The target is flagellar protein FliT from Methylobacter: MSAIAELLQQLDNFADLIGVAIESGDWDGLNDLLVNRQEVLLTLSTLALSDQERELAVRTMASIQSTDRQFLVIVQSQKETLQKQVASLAHDRKAVQAYQSE

The starting antibody Fv, numbered sequentially along each chain: VH: EVKLLESGGGLVKPGGSLKLSCTASGIILKFYRMSWVRQIPEKRLEWVASILTSGLTSYPDSVAGRFTISRDNVRNILYLQMSSLRSEDTALYYCARLKFLSYWGQGTLVTVSS VL: DIVMTQAAFSNPVTLGTSASISCRSTKSLVDSFGNILLYWYLQKPGQSPQLLIYQLSNRASGVPNRFSSSGSGTDFTLRISRVEAEDVGVYYCAQDLLFTITFGGGTKLEIK

Co-folded model of the target and the binder:
């Protein structure tokens, strides 16, 4: 098994683990995964790749970009939910304040 | 909800060929490593093929050269092309995402018999 | 090739007691990051397998904390505290170190 095959498998594993961390709200774990993924990407960038191996790496990079875009959509949706919850609390405080001044 | 549904199993003679399909909903197959795993009833699990997001494939020696995993990213279907089938290939074949967020189909039965 | 070895049966257990299932590999499952690429699956009667544990000790989503797993690079143990009736089935260890996947033979857990 070639060195690139091991790195590509590791990158596939990071995509799965990052998705789990986002779903569970494990932001510290997510940060660690992104750091480790960057280390693998750096290692990949230092390899002398054949044309065939470069093509495999390019397809993997495209997959990472696509899944990262999907992850950003999920994170933005979670942020919007929290913003609505905070706005609801602010509305409730304003209603209580109006009631108390009467 | 993720659903994986295998089809294409059946009875085939030794030396024959068969193509299994796995249709998927709730998951976009091209973003994940996908695998085929087989099981002889009441016996152990045996991995038979994987395809990475890169398109790189792997197989155990028991099926190398006879089985080919592939993926149609437009139709979101995973395939297993089996050729030169032997009696020991008789098993229930699962389509699966094996690790982390794991999903398995119900399996499709392949019987290789004279 | 890496061989994963399990005993075919555990002793039947009483509900509420602990069970342990052993697994051994012929080669260290430690990867270049120090992760141990050992996985546990459960197949309940009449069902497809399901993931319990990934990378030695991490519980999959929805798996109760009474399941835990530990081990070295070649010797591994799945522990089930407070066994429940729903835990009946066959437990498989698996490895994914060298771009191949190998399952153990499975260990059947039975309730007294």
């Amino acid at each position: 098994m070639s060195a690139i095959a091991e790195l590509l498998q590791q990158l596939d594993n990071f995509a799965d683990l990052i998705g789990v961390a986002i779903e569970s709200g494990d932001w510290d774990g997510l940060n660690d995964l992104l750091v480790n993924r960057q280390e693998v990407l750096l290692t990949l960038s230092t390899l002398a790749l054949s044309d065939q191996e470069r093509e495999l790496a390019v397809r993997t990079m495209a997959s990472i970009q696509s899944t990262d875009r999907q992850f950003l959509v999920i994170v933005q949706s979670q942020k919007e939910t929290l913003q609505k919850q905070v706005a609801s609390l602010a509305h409730d405080r304003k209603a209580v304040q109006a009631y108390q001044s009467e | 909800e993720v659903k994986l549904l295998e089809s294409g199993g059946g009875l085939v003679k030794p030396g024959g060929s068969l193509k299994l399909s796995c249709t998927a909903s709730g998951i976009i197959l091209k973003f994940y490593r996908m695998s085929w795993v087989r099981q002889i009833p009441e016996k152990r699990l045996e991995w038979v093929a994987s395809i990475l997001t890169s398109g790189l494939t792997s197989y155990p020696d028991s099926v190398a050269g006879r089985f080919t995993i592939s993926r149609d990213n437009v139709r979101n279907i995973l395939y297993l092309q089996m050729s030169s089938l032997r009696s020991e290939d008789t098993a229930l074949y699962y389509c699966a995402r094996l690790k982390f967020l794991s999903y398995w189909g119900q399996g499709t039965l392949v019987t290789v018999s004279s | 090739d890496i061989v994963m070895t399990q005993a075919a049966f555990s002793n039947p257990v009483t509900l509420g007691t602990s069970a342990s299932i052993s697994c051994r590999s012929t080669k260290s499952l430690v990867d270049s990051f120090g992760n141990i690429l050992l996985y546990w699956y459960l197949q309940k009667p009449g069902q497809s397998p399901q993931l319990l544990i990934y990378q030695l000790s991490n519980r999959a989503s929805g798996v109760p904390n009474r399941f835990s797993s530990s081990g070295s690079g070649t010797d591994f143990t799945l522990r089930i505290s407070r066994v429940e009736a729903e835990d009946v089935g066959v437990y498989y260890c698996a490895q994914d170190l060298l771009f191949t996947i190998t399952f153990g033979g499975g260990t059947k857990l039975e309730i007294k």

Every structure and binding effect described here is a computational prediction, not a measurement.

The predicted affinity class for heavy F100T is compromised. Phe100, in CDR-H3, lies against target Asn13, Asp16 and Leu17. Threonine hydrogen-bonds to Asp16 but lets go of the others, suggesting that it is too short to cover this stretch of helix. The parent sequence is unchanged.

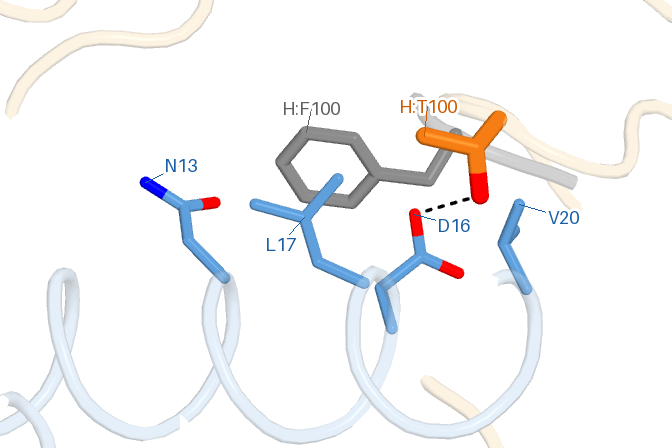
Heavy F100T near target Asn13, Asp16 and Leu17, with the old side chain gray, the new one orange and target residues blue. In every panel, a dashed line is a polar contact in that particular model; the discussion ignores those that don't recur across predictions.

With light L37Y, predicted binding goes up. Leu37, in CDR-L1, has no lasting partner, whereas tyrosine reaches target Gln9. The pose shifts, bringing heavy Phe31 onto target Phe71 and heavy Tyr32 into a hydrogen bond with target Glu23, so the benefit may be partly indirect. The mutation enters the parent sequence.

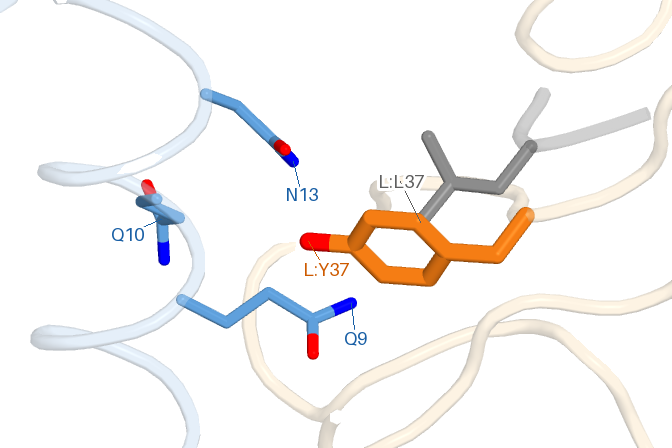
Light L37Y near target Gln9, Gln10 and Asn13.

The way I see it, light Y37H is a loss for predicted binding. Histidine only grazes target Gln9 and Asn13, and the heavy-chain contacts with target Phe71 and Glu23 disappear. The smaller ring probably fills the gap less well, and tyrosine stays.

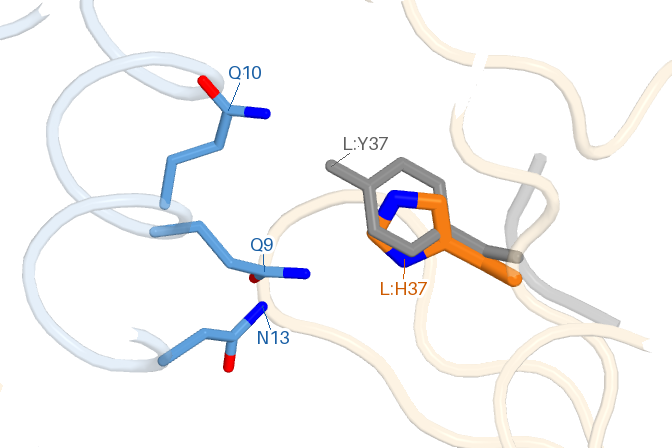
Light Y37H near target Gln9, Gln10 and Asn13.

For heavy F31R/T53L/F100Y with light Y54H, predicted affinity is severely compromised. No reliable bound arrangement emerges. Leucine cannot reproduce the side-chain hydrogen bond from heavy Thr53 to target Asp12, but the trial isolates no single cause.

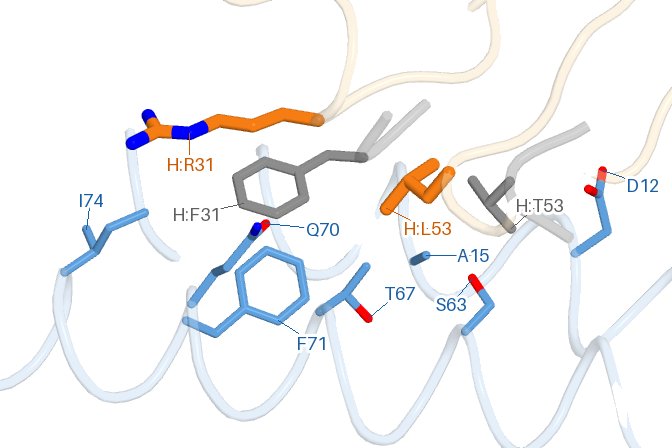
Heavy F31R/T53L near target Asp12, Ser63, Thr67 and Phe71.

What happens to modelled binding with heavy F31D is that it goes up. Phe31, in CDR-H1, rests on target Thr67, Gln70, Phe71 and Ile74. In a shifted pose, aspartate hydrogen-bonds to target Ser63, Ser66 and Gln70, while heavy Lys30 gains a backbone hydrogen bond with that same Ser63. A short carboxylate appears well suited to these hydroxyl and amide donors. The mutation joins the parent sequence.

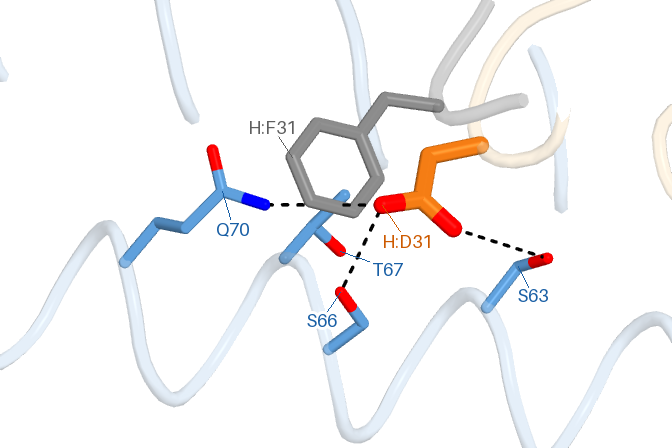
Heavy F31D near target Ser63, Ser66 and Gln70, with the old binder overlaid on the new pose.

I read heavy S58Y as a large loss for predicted binding. Ser58, in CDR-H2, just brushes target Met1, and tyrosine finds no stable partner. The pose moves and heavy Asp31 loses its hydrogen bonds to target Ser63 and Ser66, so the cost seems to arise away from the mutation.

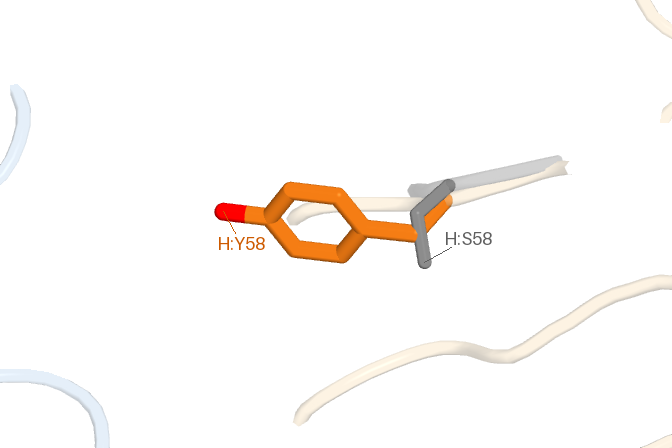
Heavy S58Y, with the old binder overlaid on the new pose and no target residue close enough to draw.

Expected affinity for heavy L52Q is badly compromised. This CDR-H2 side chain trades packing against target Gln9 for contact with Asp12. Heavy Arg33 gains a salt bridge to target Asp12, but that apparently cannot offset the hydrogen bonds CDR-H1 loses at target Ser63 and Ser66.

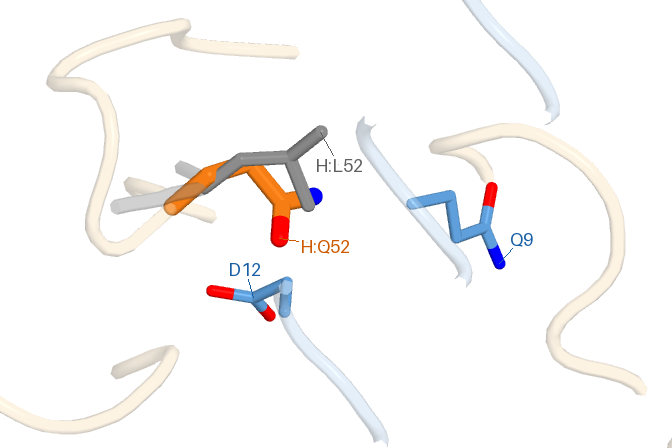
Heavy L52Q near target Gln9 and Asp12.

With light L98Q, computed binding goes down. Leu98, in CDR-L3, has a backbone hydrogen bond with target Gln9, while glutamine lies against target Met1 instead. Heavy Asp31 also loses its bond to target Ser63. The leucine may help by positioning its loop's backbone.

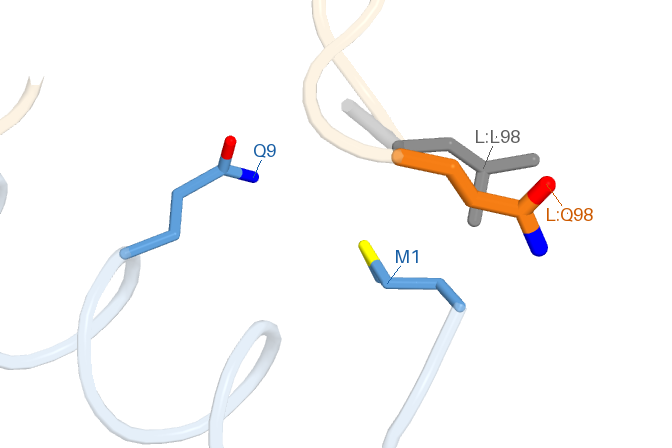
Light L98Q near target Met1 and Gln9.

To my eye, heavy S58T is a large loss for modelled binding. Threonine adds only a methyl group and has no persistent target contact, yet the pose shifts and heavy Asp31 again loses its bonds to target Ser63 and Ser66. The local contacts do not explain this sensitivity.

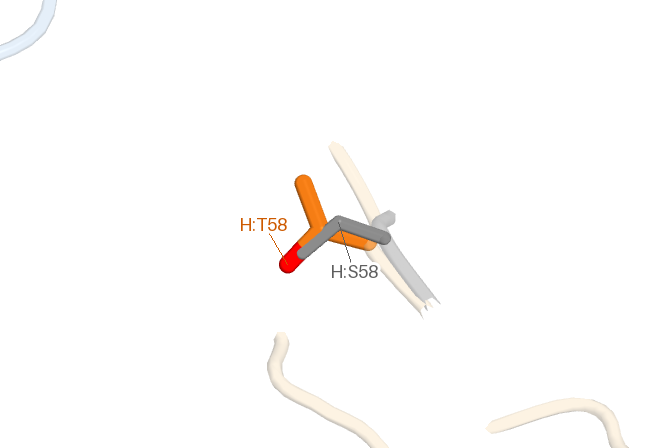
Heavy S58T, with the old binder overlaid on the new pose and no target residue close enough to draw.

For heavy L56F/S58D with light Y54W/L98I, predicted affinity is severely compromised. In the parent sequence, heavy Leu56 sits against target Ala5 and Leu56, and light Tyr54 skims target Leu17 and Val20. Larger rings might crowd these sites, but the variant cannot be placed with confidence, so the cause remains open.

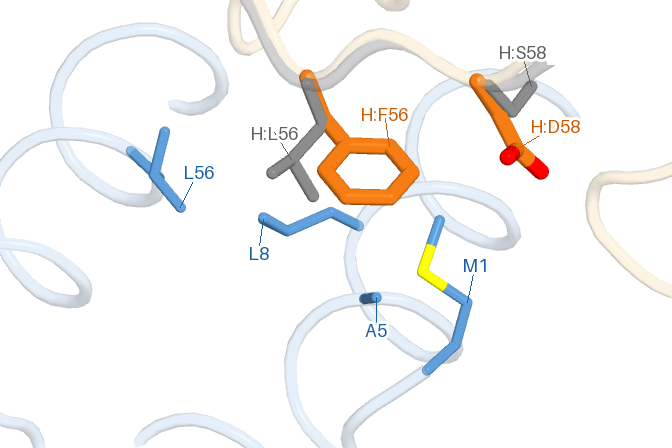
Heavy L56F/S58D overlaid on the earlier design's pose, near target Met1, Ala5, Leu8 and Leu56.

What happens to predicted binding with heavy D31E is that it drops sharply. Glutamate keeps the hydrogen bonds to target Ser66 and Gln70 but leaves Ser63. The bonds from heavy Lys30 to target Ser63 and heavy Thr53 to target Thr60 also go. With charge conserved, the likely problem is the extra methylene holding the loop away from the helix.

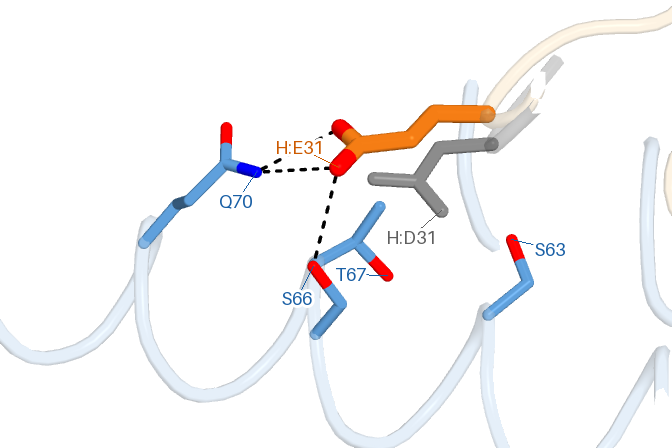
Heavy D31E near target Ser63, Ser66, Thr67 and Gln70.

The way I see it, heavy F100Q is a non-event for predicted binding. Glutamine preserves packing against target Asp16 and Leu17 and hydrogen-bonds to Asn13. Set beside the threonine trial, this suggests that reach matters more here than aromaticity. The parent sequence keeps phenylalanine.

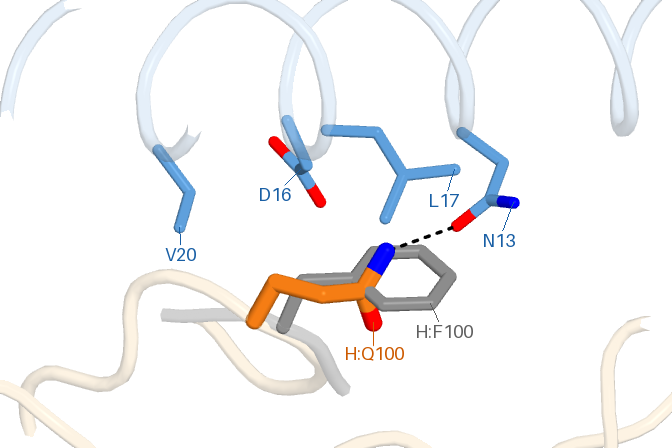
Heavy F100Q near target Asn13, Asp16 and Leu17.

The predicted affinity class for heavy L52Q/S58Y/K99G with light L56A is improved. Heavy Gln52 hydrogen-bonds to target Gln9, where leucine only packed. Heavy Gly99 gives up the lysine's hold on target Asn13, and light Tyr37 takes over with packing and a hydrogen bond. Heavy Tyr58 grazes target Ala5, and light position 56 still has no regular partner.

Heavy L52Q and S58Y each fare far worse alone, so context matters. Removing the lysine may make room for light Tyr37, but no mutation can be credited individually. All four enter the parent sequence.

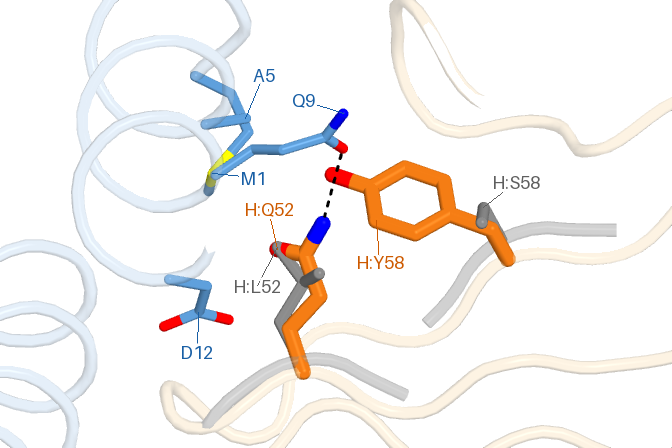
Heavy L52Q/S58Y near target Met1, Ala5, Gln9 and Asp12.

With heavy F100L and light F33S/Q55M/F99M, expected binding goes down. Heavy Leu100 still covers target Asp16 and Leu17, but light Ser33 abandons the ring's contacts with target Phe14, Asn36 and Val40. Light Met55 scarcely reaches target Leu17, and light Met99 loses target Gln9. Reduced light-chain packing is a plausible cause, though the effects cannot be separated.

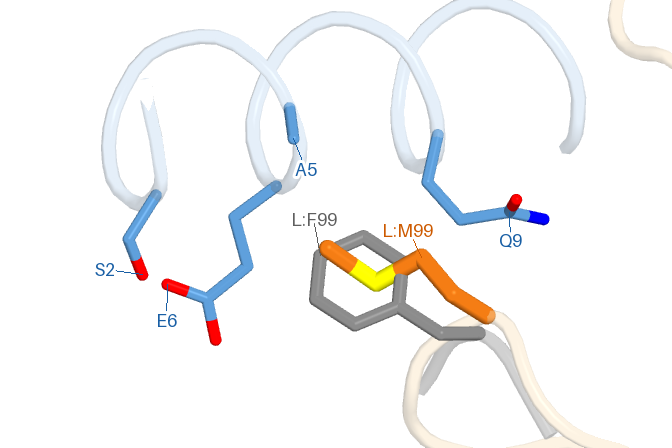
Light F99M near target Ala5, Glu6 and Gln9.

I read heavy Q52W as a loss for computed binding. Tryptophan leans on target Gln9 and Asp12 but lacks glutamine's hydrogen bond, and the backbone bond with target Gln9 moves from light Phe99 to light Leu98. Bulk seems a poor substitute for the polar contact in this background.

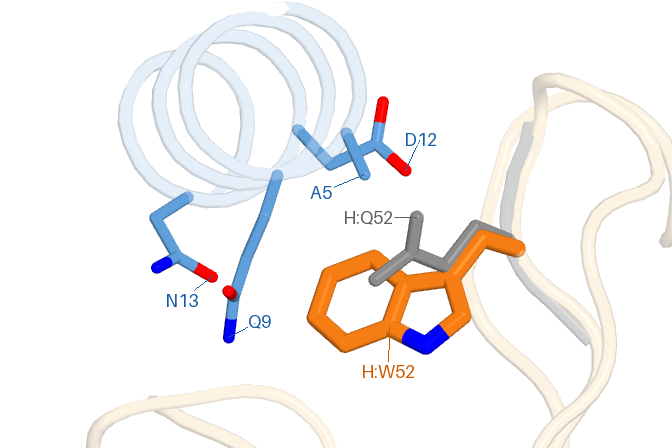
Heavy Q52W near target Gln9, Asp12 and Asn13.

For heavy Y32E/Y58W with light Y37I/L98E, modelled affinity is compromised. Heavy Trp58 gains packing against target Met1 and Ala5, but heavy Glu32 loses target Thr67, light Ile37 loses target Asn13, and light Glu98 leaves target Glu6, perhaps through charge repulsion. Any of these losses could contribute.

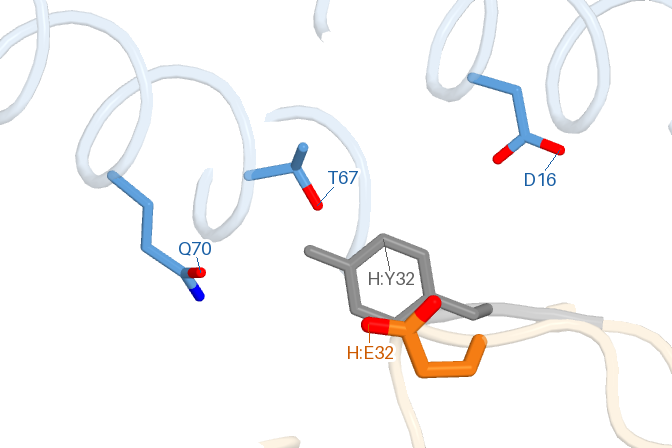
Heavy Y32E near target Asp16, Thr67 and Gln70.

With heavy D31L, predicted binding falls. Leucine cannot make aspartate's hydrogen bonds to target Ser66 and Gln70. In a shifted pose it settles against target Thr67, Gln70 and Phe71, much as the original phenylalanine does, which supports a preference for a short polar group here.

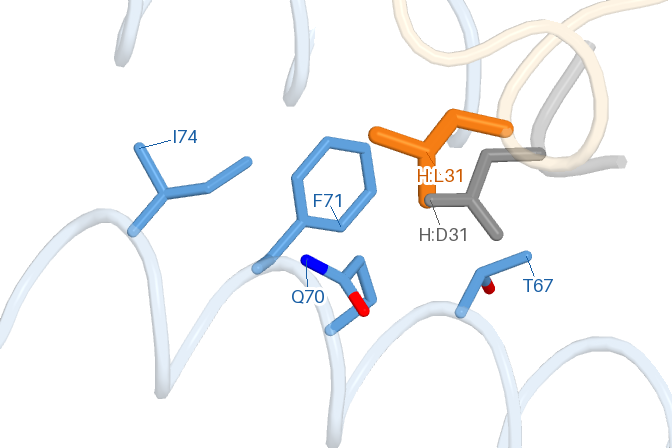
Heavy D31L near target Thr67, Gln70 and Phe71, with the old binder overlaid on the new pose.

As I see it, heavy L56F is a large loss for predicted binding. Phenylalanine keeps contact with target Leu56 but loses Ala5, and the backbone bond between light Leu97 and target Gln9 disappears. The flat ring may fit poorly, although these modest changes hardly account for the size of the loss.

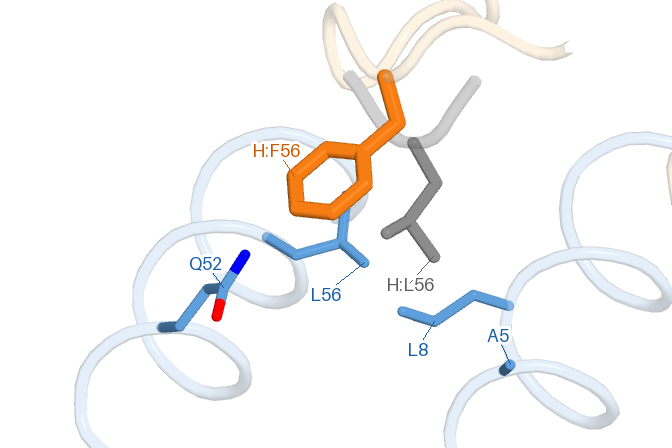
Heavy L56F near target Ala5, Leu8 and Leu56.

The best design carries heavy F31D/L52Q/S58Y/K99G and light L37Y/L56A, has a confidently modelled interface, and is predicted to bind far better than the start: VH: EVKLLESGGGLVKPGGSLKLSCTASGIILKDYRMSWVRQIPEKRLEWVASIQTSGLTYYPDSVAGRFTISRDNVRNILYLQMSSLRSEDTALYYCARLGFLSYWGQGTLVTVSS VL: DIVMTQAAFSNPVTLGTSASISCRSTKSLVDSFGNIYLYWYLQKPGQSPQLLIYQASNRASGVPNRFSSSGSGTDFTLRISRVEAEDVGVYYCAQDLLFTITFGGGTKLEIK

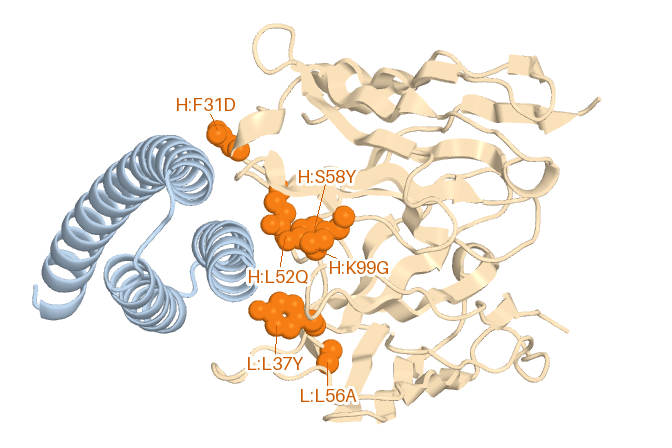
The final complex, with the target pale blue, the binder pale orange and side chains that differ from the start as orange spheres.

Against FliT, the predictions favor polar side chains of well-matched length, surrounded by hydrophobic packing. The clearest preferences are aspartate at heavy 31, facing target Ser63, Ser66 and Gln70; tyrosine at light 37, reaching target Asn13; and leucine at heavy 56, against target Ala5 and Leu56. Heavy 100 appears to need enough reach for target Leu17, which phenylalanine and glutamine both supply. Heavy Gln52, which shares target Gln9 with CDR-L3, is favored as part of the set including heavy Tyr58, heavy Gly99 and light Ala56.

The modelled interface also rests on heavy Thr53 at target Asp12, the salt bridge from heavy Arg97 to target Asp16, and the rings of light Phe33 and Phe99, though none is tested alone. The predictions disfavor longer or hydrophobic residues at heavy 31, aromatic bulk at heavy 52 or 56, smaller residues at light 37, threonine at heavy 100, and isolated changes to heavy Ser58.